Interviewer: A tryptophan sits on a helix among acidic residues, in a dual specificity protein phosphatase from Gammaproteobacteria. A nanobody faces that patch.

The target sequence is: MDFVTDRLALGNAADAAGPPAAVTALLCVAAELDAPPAGLRFHKVPIIDFRPIPAPLLAEAVDWIEAQGPAERVLVYCNAGVGRSTSVVVAHLCVAQGMGFGQAVEFVARRRPHMSILPGLLTAIDRVRASRQR

The starting nanobody is: QVQLVESGGGLVRPGGSLRLSCAASGSISSLNAVGWYRQAPGKQRELVARILKRDLTIYADSVKGRFTISRDNAKNAVYLQMNSLKPEDTAVYYCNALRFRRGREEYWGQGTQVTVSS

Folding the sequences together gives this model.
């Protein structure tokens, strides 16, 4: 598990099953995973690995992260913690914090080694941005 | 420039119920989240409940199972149904809205008093 910002962490399914005390909320972004036993505040966005993220699902994930209060520490996780979770966090940095796409990918890559992004992520990010302006 | 107006506060006995309403000047369908915070005397303001688009809800642990947040787009309003009220629910309740455009824009109502007392 790696913190990307003071309030946002990336991890795998094992991290979600036993999160450190600093984590107060869990966002599962893996379609195949069940809710962990942790009893923390929880939401699931069922993203399919190795496929483009549908813009409505990406918007739901980013909206949920942004809707947490300033005291919350969110763990965004998938099965391995290096594809879907990292893609959602890149999207959050772009959409909510105004980073450029390349900047956001580099920011996450420095903090989560071996990260990747799902195909078509920038297109999905642009669709989420457009939907927020309507 | 979203104006929020709360109503429905008042005095109620322990175990009673109350429904708060929050009316918005603009379309609530354009808001990413609408919810309720509360602040008791001498305490910090805390999140009570929030409803996002597609009716995704967030509740504080202290109110789960007792409070229900809902949205009525036709009436352009958000409601907080408060059941099984306790003295510790006594607070000023503030409507709060979030709009996600370039960043997290936040709007507040003026608040409505809820008093739970014998």
């Amino acid at each position: 598990m790696d913190f990307v910002t003071d309030r946002l962490a990336l991890g795998n399914a094992a991290d979600a099953a036993g999160p450190p005390a600093a984590v107060t909320a869990l966002l599962c972004v893996a379609a195949e995973l069940d809710a962990p036993p942790a009893g923390l505040r929880f939401h699931k966005v069922p993203i399919i690995d190795f496929r483009p993220i549908p813009a409505p699902l990406l918007a739901e994930a980013v909206d949920w992260i942004e809707a947490q209060g300033p005291a919350e520490r969110v763990l965004v996780y998938c099965n391995a913690g290096v594809g879907r979770s990292t893609s959602v966090v890149v999207a959050h940095l772009c959409v909510a914090q105004g980073m450029g796409f390349g900047q956001a990918v580099e920011f996450v890559a420095r903090r989560r080694p071996h990260m990747s992004i799902l195909p078509g992520l920038l297109t999905a990010i642009d669709r989420v941005r457009a939907s927020r302006q309507r | 420039q979203v104006q929020l107006v709360e109503s429905g506060g008042g005095l109620v006995r322990p175990g009673g119920s109350l429904r708060l309403s929050c009316a918005a000047s603009g379309s609530i369908s354009s808001l990413n989240a609408v919810g309720w915070y509360r602040q008791a005397p001498g305490k910090q303001r805390e999140l009570v409940a929030r409803i996002l688009k597609r009716d995704l809800t967030i509740y504080a642990d202290s109110v789960k199972g007792r409070f229900t947040i809902s949205r009525d787009n036709a009436k352009n309003a958000v409601y907080l149904q408060m059941n099984s009220l306790k003295p510790e629910d006594t607070a000023v309740y503030y409507c709060n809205a979030l709009r996600f455009r370039r960043g997290r824009e936040e709007y507040w109502g003026q608040g409505t008093q809820v008093t739970v007392s014998s």

Numbering is sequential along each chain, with no antibody scheme. How do they meet?

Designer: Every structure and binding outcome here is computed, not measured. That tryptophan is target W64. In the binder's CDR2, L56 rests against it and target H43, L52 against target D63 and A67, and I58 against target R41, while R50 hydrogen-bonds to the A67 backbone. In CDR3, F100 lies on target D63, E66 and R132, and R104 hydrogen-bonds to the E66 backbone.

Interviewer: Does the F100L design hold the target more tightly?

Designer: Seemingly not; its predicted grip loosens. Leucine meets the same target D63, E66 and R132, but probably covers them less fully than the ring. The start remains the running best.

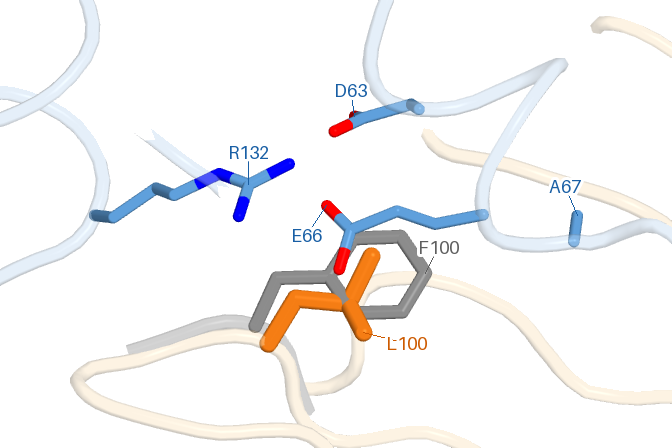
F100L is shown beside target D63, E66, A67 and R132, with the old side chain gray, the new one orange and target residues blue. Here and below, any dashes link polar atoms that lie close in one sampled model; the text follows the consensus of the predictions, so the two can differ.

Interviewer: Summarise the consequence of L52I.

Designer: Reduced binding is predicted. Isoleucine keeps target A67 but trades D63 for W64. Both side chains are hydrophobic, so branching closer to the backbone may be what spoils the fit.

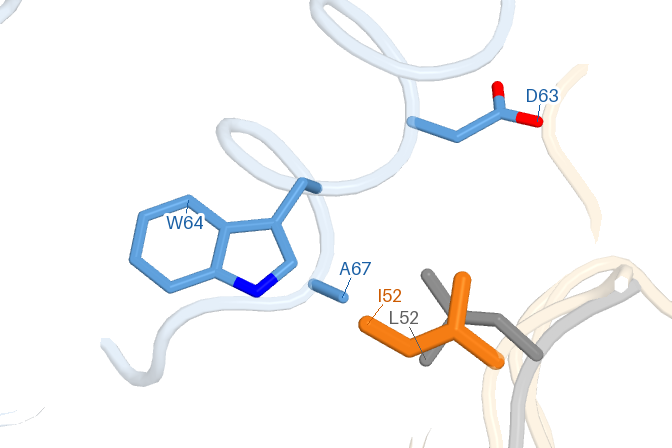
L52I is shown beside target D63, W64 and A67.

Interviewer: Does L98T, in CDR3, match, exceed or fall short of the running best?

Designer: It falls far short, with no reliable binding mode predicted. Binder L98 only grazes target A67, so its contacts don't explain such a large drop.

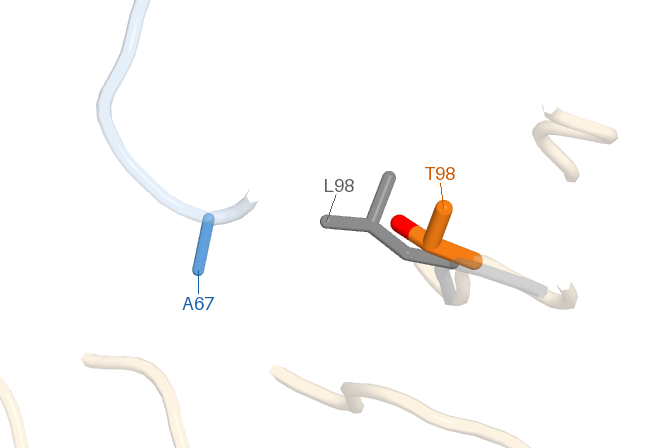
L98T is overlaid on the earlier pose near target A67.

Interviewer: True or false: N32H+I58F+R101G+G103K makes a weaker binder.

Designer: True, much weaker in the prediction, with no convincing placement. Binder I58 was leaning on target R41, CDR1's N32 brushing D63, and R101 skimming R132 and Q133; G103 had no stable partner. Moving a glycine could reshape CDR3, but no swap can be singled out.

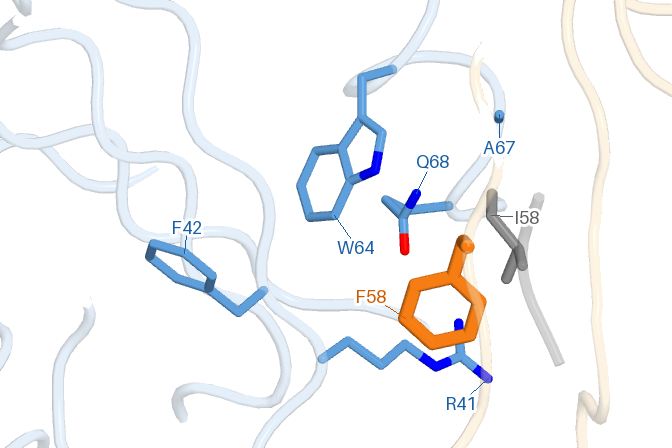
I58F is shown with target R41, F42, W64, A67 and Q68.

Interviewer: Does L52R+F100L disrupt association?

Designer: Yes, severely: the model finds no dependable complex. F100L alone costs less, which suggests that a long, charged arginine adds trouble where leucine fitted against target D63 and A67.

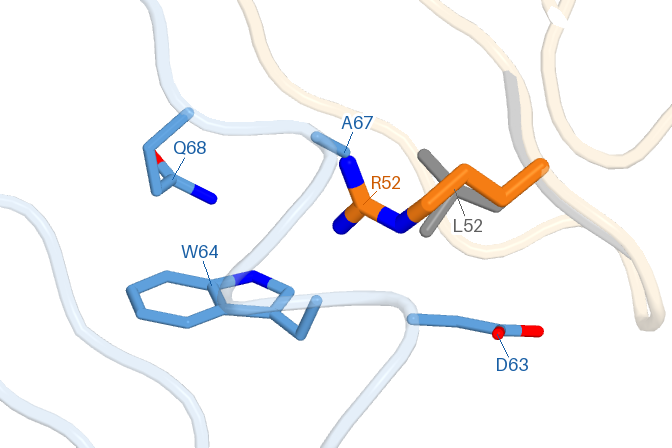
L52R is overlaid on the earlier pose near target D63, W64, A67 and Q68.

Interviewer: What does I58L do to affinity?

Designer: Reduces it, by prediction. Leucine keeps target R41 and also reaches W64, so the contacts don't account for the loss. Touching more of the target is no guarantee of a better fit.

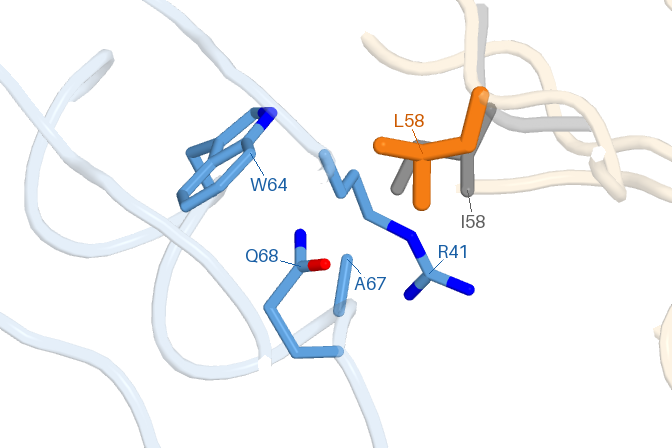
I58L is shown with target R41, W64, A67 and Q68.

Interviewer: Does K53R+R54S+L98T+F100L hold on more tightly?

Designer: Seemingly yes; the predicted grip tightens, and this becomes the running best. The nanobody shifts position. Binder R53, previously a lysine with no stable partner, hydrogen-bonds to the target S131 backbone, despite the like charge of nearby R132. S54 settles against target E60, where arginine only grazed P56, and T98 brushes E66. L100 now lies on target E66, V95 and A96, its backbone hydrogen-bonding to R132.

Elsewhere, binder N32 settles on target D63, L52 reaches W64, and R101 pairs backbone to backbone with V95. Binder I58 leaves target R41, and R104 loses its bond to the E66 backbone. L98T and F100L each hurt alone, so their value apparently depends on their company, perhaps through the new pose.

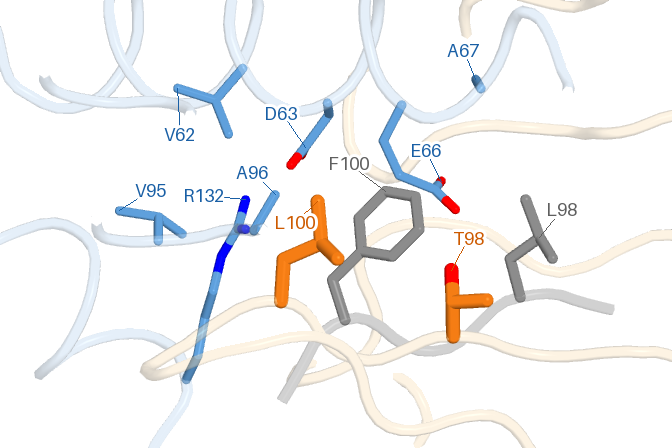
F100L and L98T are shown with target V62, D63, E66, A67, V95, A96 and R132.

Interviewer: What follows from S30G+D55G?

Designer: Enhanced predicted binding, so both carry into the running best. Binder position 30, in CDR1, goes from resting on target R132 to skimming it and S131; position 55 has no lasting contact either way. Binder N32 gains a hydrogen bond to target D63, and the Y59 backbone gains one to R41. The glycines may let the loops settle, though their shares can't be separated.

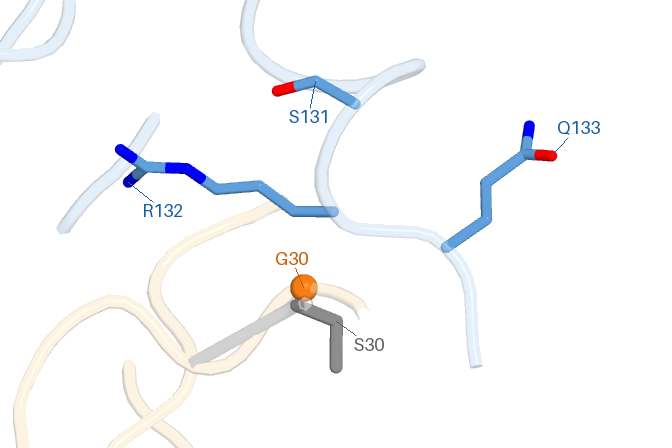
S30G is shown with target S131, R132 and Q133.

Interviewer: Where does N32Y+L100M+R104K+E105Y stand against the running best?

Designer: Far short, without a credible predicted pose. Besides changing L100, it replaces binder N32, hydrogen-bonded to target D63, and the salt-bridging R104 and E105, paired with target E66 and R134. Tyrosine cannot replace a charge, but any of these swaps could be responsible.

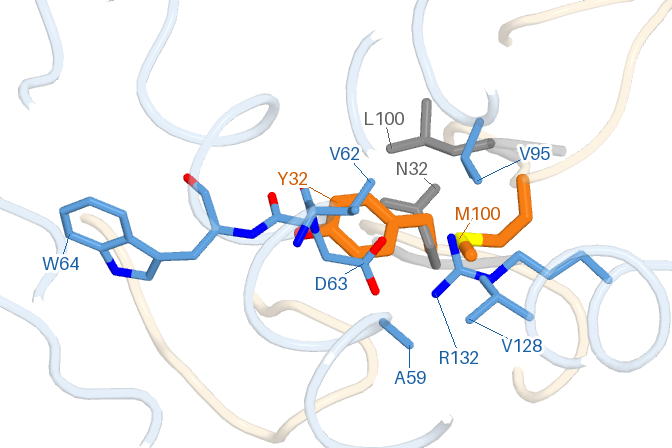
L100M and N32Y are overlaid on the earlier pose near target A59, V62, D63, W64, V95, V128 and R132.

Interviewer: True or false: S29F+L52D+R99V+L100I weakens binding.

Designer: True, greatly, in the model, which cannot place it reliably. Aspartate at binder 52 would put negative charge beside target D63, and valine cannot reproduce the hydrogen bond from binder R99 to the target R132 backbone. L100 changes shape too, while S29 only skimmed target Q133 and R134. The blame can't be divided.

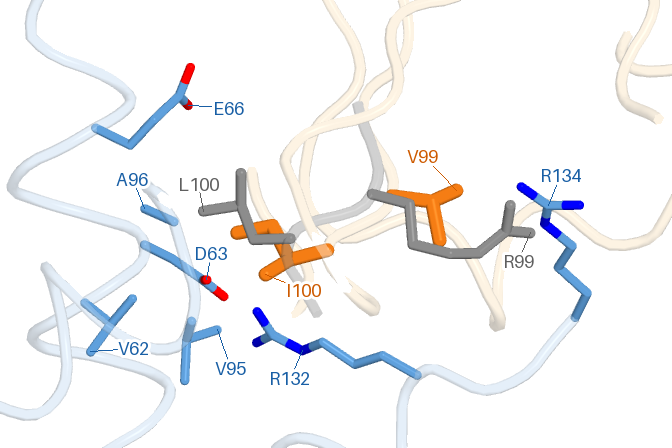
L100I and R99V are overlaid on the earlier pose near target V62, D63, E66, V95, A96, R132 and R134.

Interviewer: Is association disrupted by L52Q+L100R?

Designer: Yes, badly; no trustworthy complex is predicted. Binder L52 was covering target D63, W64 and A67, and L100 sat against E66 and A96. Polar replacements probably suit those partly nonpolar surfaces poorly, even with acids nearby.

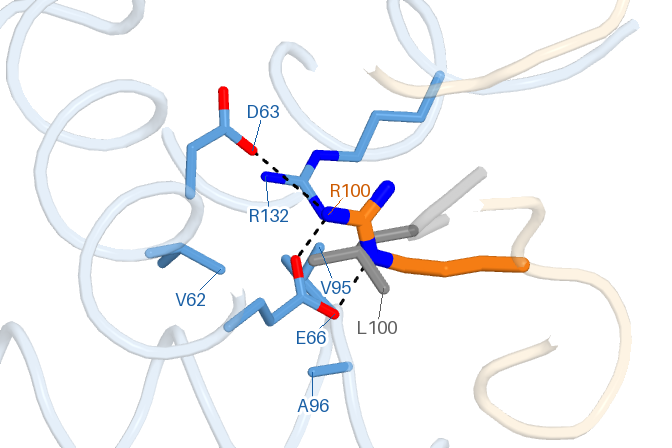
L100R is shown with target V62, D63, E66, V95, A96 and R132.

Interviewer: How does L52R+L56P+L100I+R102F affect affinity?

Designer: It sharply reduces predicted affinity, leaving the pose uncertain. Both of those leucines change again. Proline could distort CDR2 where binder L56 meets target H43 and E60. Phenylalanine removes the like-charge pairing of binder R102 with target R129, but any benefit is hidden.

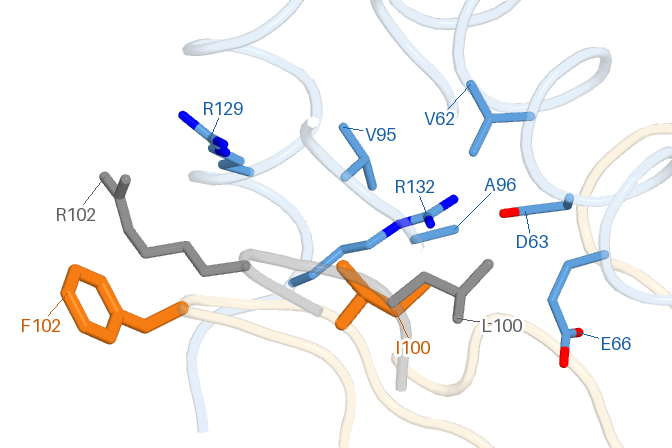
L100I and R102F are overlaid on the earlier pose near target V62, D63, E66, V95, A96, R129 and R132.

Interviewer: Is the grip tighter with N32G+L100Y?

Designer: Seemingly not; it loosens greatly, and no firm pose is computed. Glycine has no side chain to hydrogen-bond with target D63, and tyrosine may be too bulky for leucine's place beside target E66 and A96.

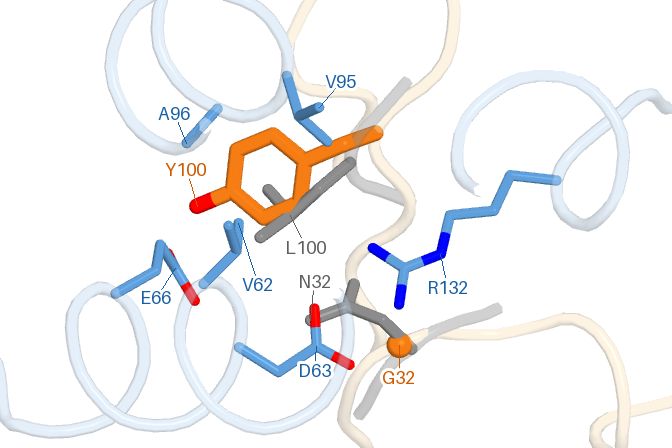
L100Y and N32G are overlaid on the earlier pose near target V62, D63, E66, V95, A96 and R132.

Interviewer: Sum up the effect of R102K.

Designer: Essentially unaltered predicted binding, so the running best keeps arginine. Lysine still lies along target R129, without the close approach of like charges. That repulsion seems to cost little.

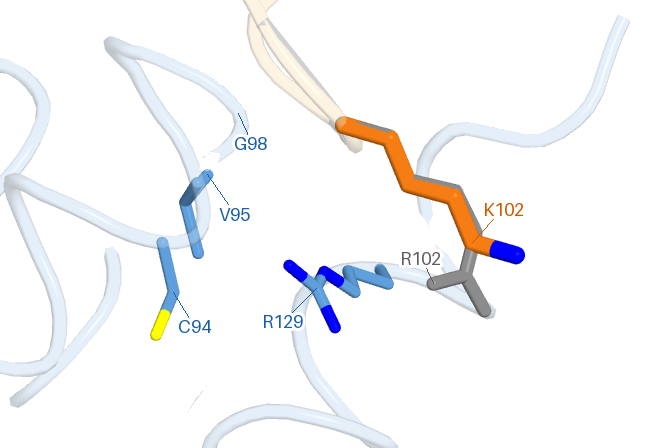
R102K is shown with target C94, V95, G98 and R129.

Interviewer: Does R53Y+L100F retain, exceed or fall short of the running best's binding?

Designer: It falls far short, and its predicted placement is unreliable. Binder R53 was bonding to the target S131 backbone, which tyrosine may not reach. Phenylalanine served at 100 in the starting pose but may not fit the shifted one. Neither swap is isolated here.

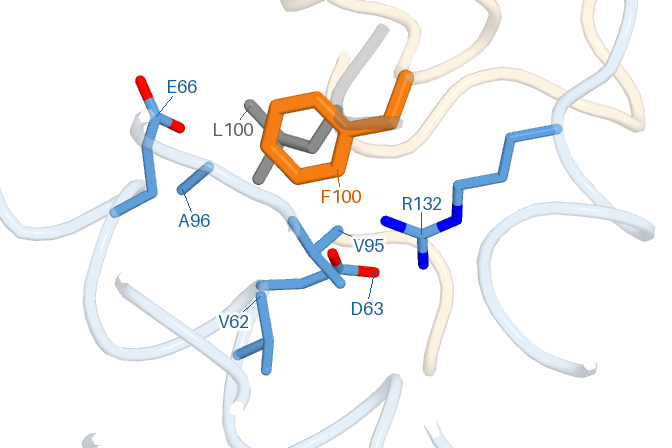
L100F is overlaid on the earlier pose near target V62, D63, E66, V95, A96 and R132.

Interviewer: True or false: G30A+R50L gives a weaker binder.

Designer: True, it is predicted to be much weaker. Binder A30 gains firmer contact with target R132, but L50 loses arginine's salt bridge to E66 and only grazes A67. Binder I58 also leaves target A67, and hydrogen bonds vanish from Y59 to target R41 and from R101 to target R129. The lost salt bridge is a plausible cause, though G30A may contribute.

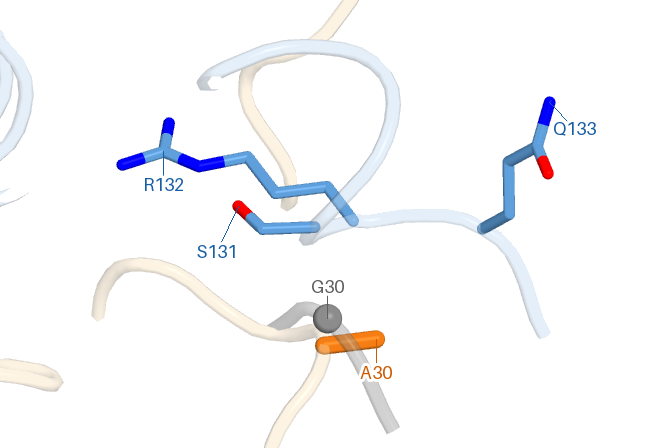
G30A is shown with target S131, R132 and Q133.

Interviewer: Does L100I alone disrupt association?

Designer: Yes, drastically; the prediction yields no settled pose. Leucine fits against target E66 and A96 while its backbone bonds to R132, and isoleucine's earlier branch may upset both. This swap could by itself explain the earlier designs containing it, so they say little about their other swaps.

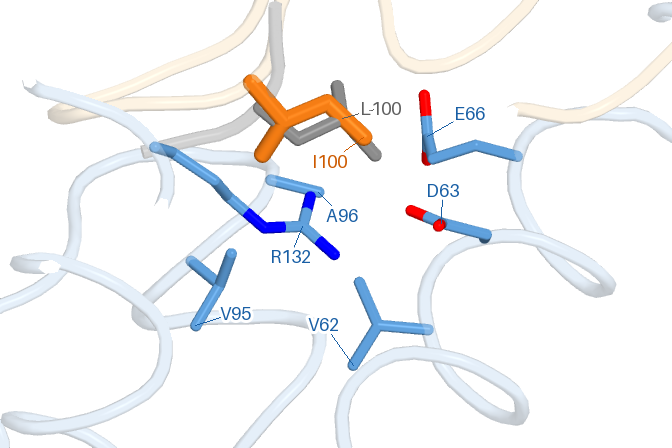
L100I is shown with target V62, D63, E66, V95, A96 and R132.

Interviewer: What happens to affinity with L56S?

Designer: It rises in the prediction, giving a new running best. Leucine rested on target H43 and E60; serine hydrogen-bonds to E60 instead. A small hydroxyl probably suits that carboxylate better, enough to offset binder L52 losing contact with target A67.

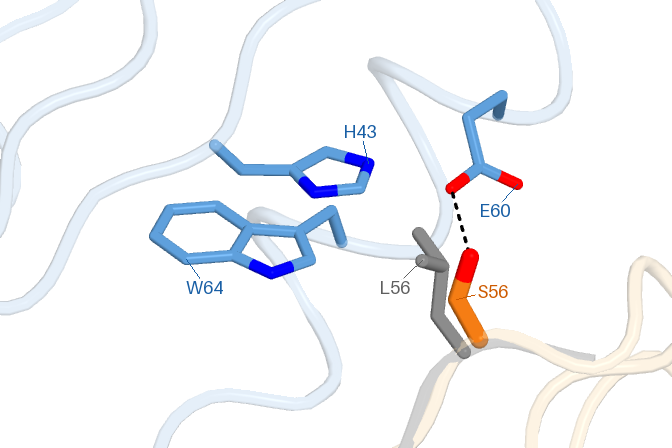
L56S is shown with target H43, E60 and W64.

Interviewer: Which design is best overall?

Designer: That one, carrying S30G+K53R+R54S+D55G+L56S+L98T+F100L. It is predicted to bind far better than the start, with a confidently modelled interface.

Its sequence is: QVQLVESGGGLVRPGGSLRLSCAASGSISGLNAVGWYRQAPGKQRELVARILRSGSTIYADSVKGRFTISRDNAKNAVYLQMNSLKPEDTAVYYCNATRLRRGREEYWGQGTQVTVSS

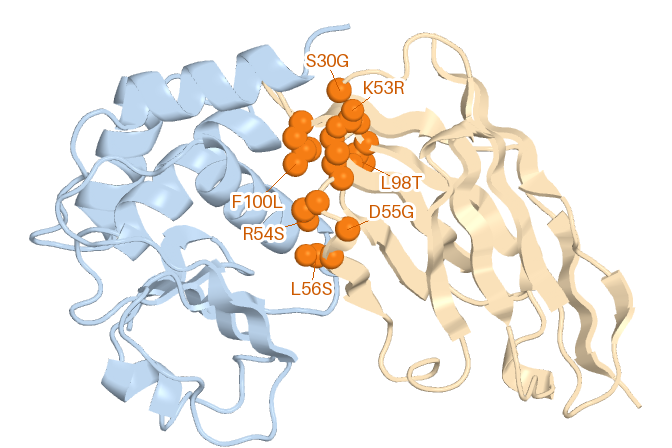
The final complex is shown with the target pale blue, the binder pale orange and side chains differing from the start as orange spheres.

Interviewer: What does this target want from a binder?

Designer: The predictions favor polar partners for its acids: serines at binder 54 and 56 for target E60, asparagine at 32 for D63, and arginines at 50 and 104 for E66. Of those, only serine 56 is tested alone. They favor hydrophobic cover for target W64 and A67 from binder L52 and I58, and leucine at 100 against target E66, V95 and A96. Binder R101, G103 and R104 fasten CDR3 backbone to backbone with target V95 and A96, while R99 lies on R132. Binder 102 accepts arginine or lysine.

The predictions argue against polar or charged residues at binder 52 and bulky or charged ones at 100 in this pose, though that evidence comes from combined swaps. Most clearly, they discourage treating leucine and isoleucine as interchangeable at 52, 58 or 100.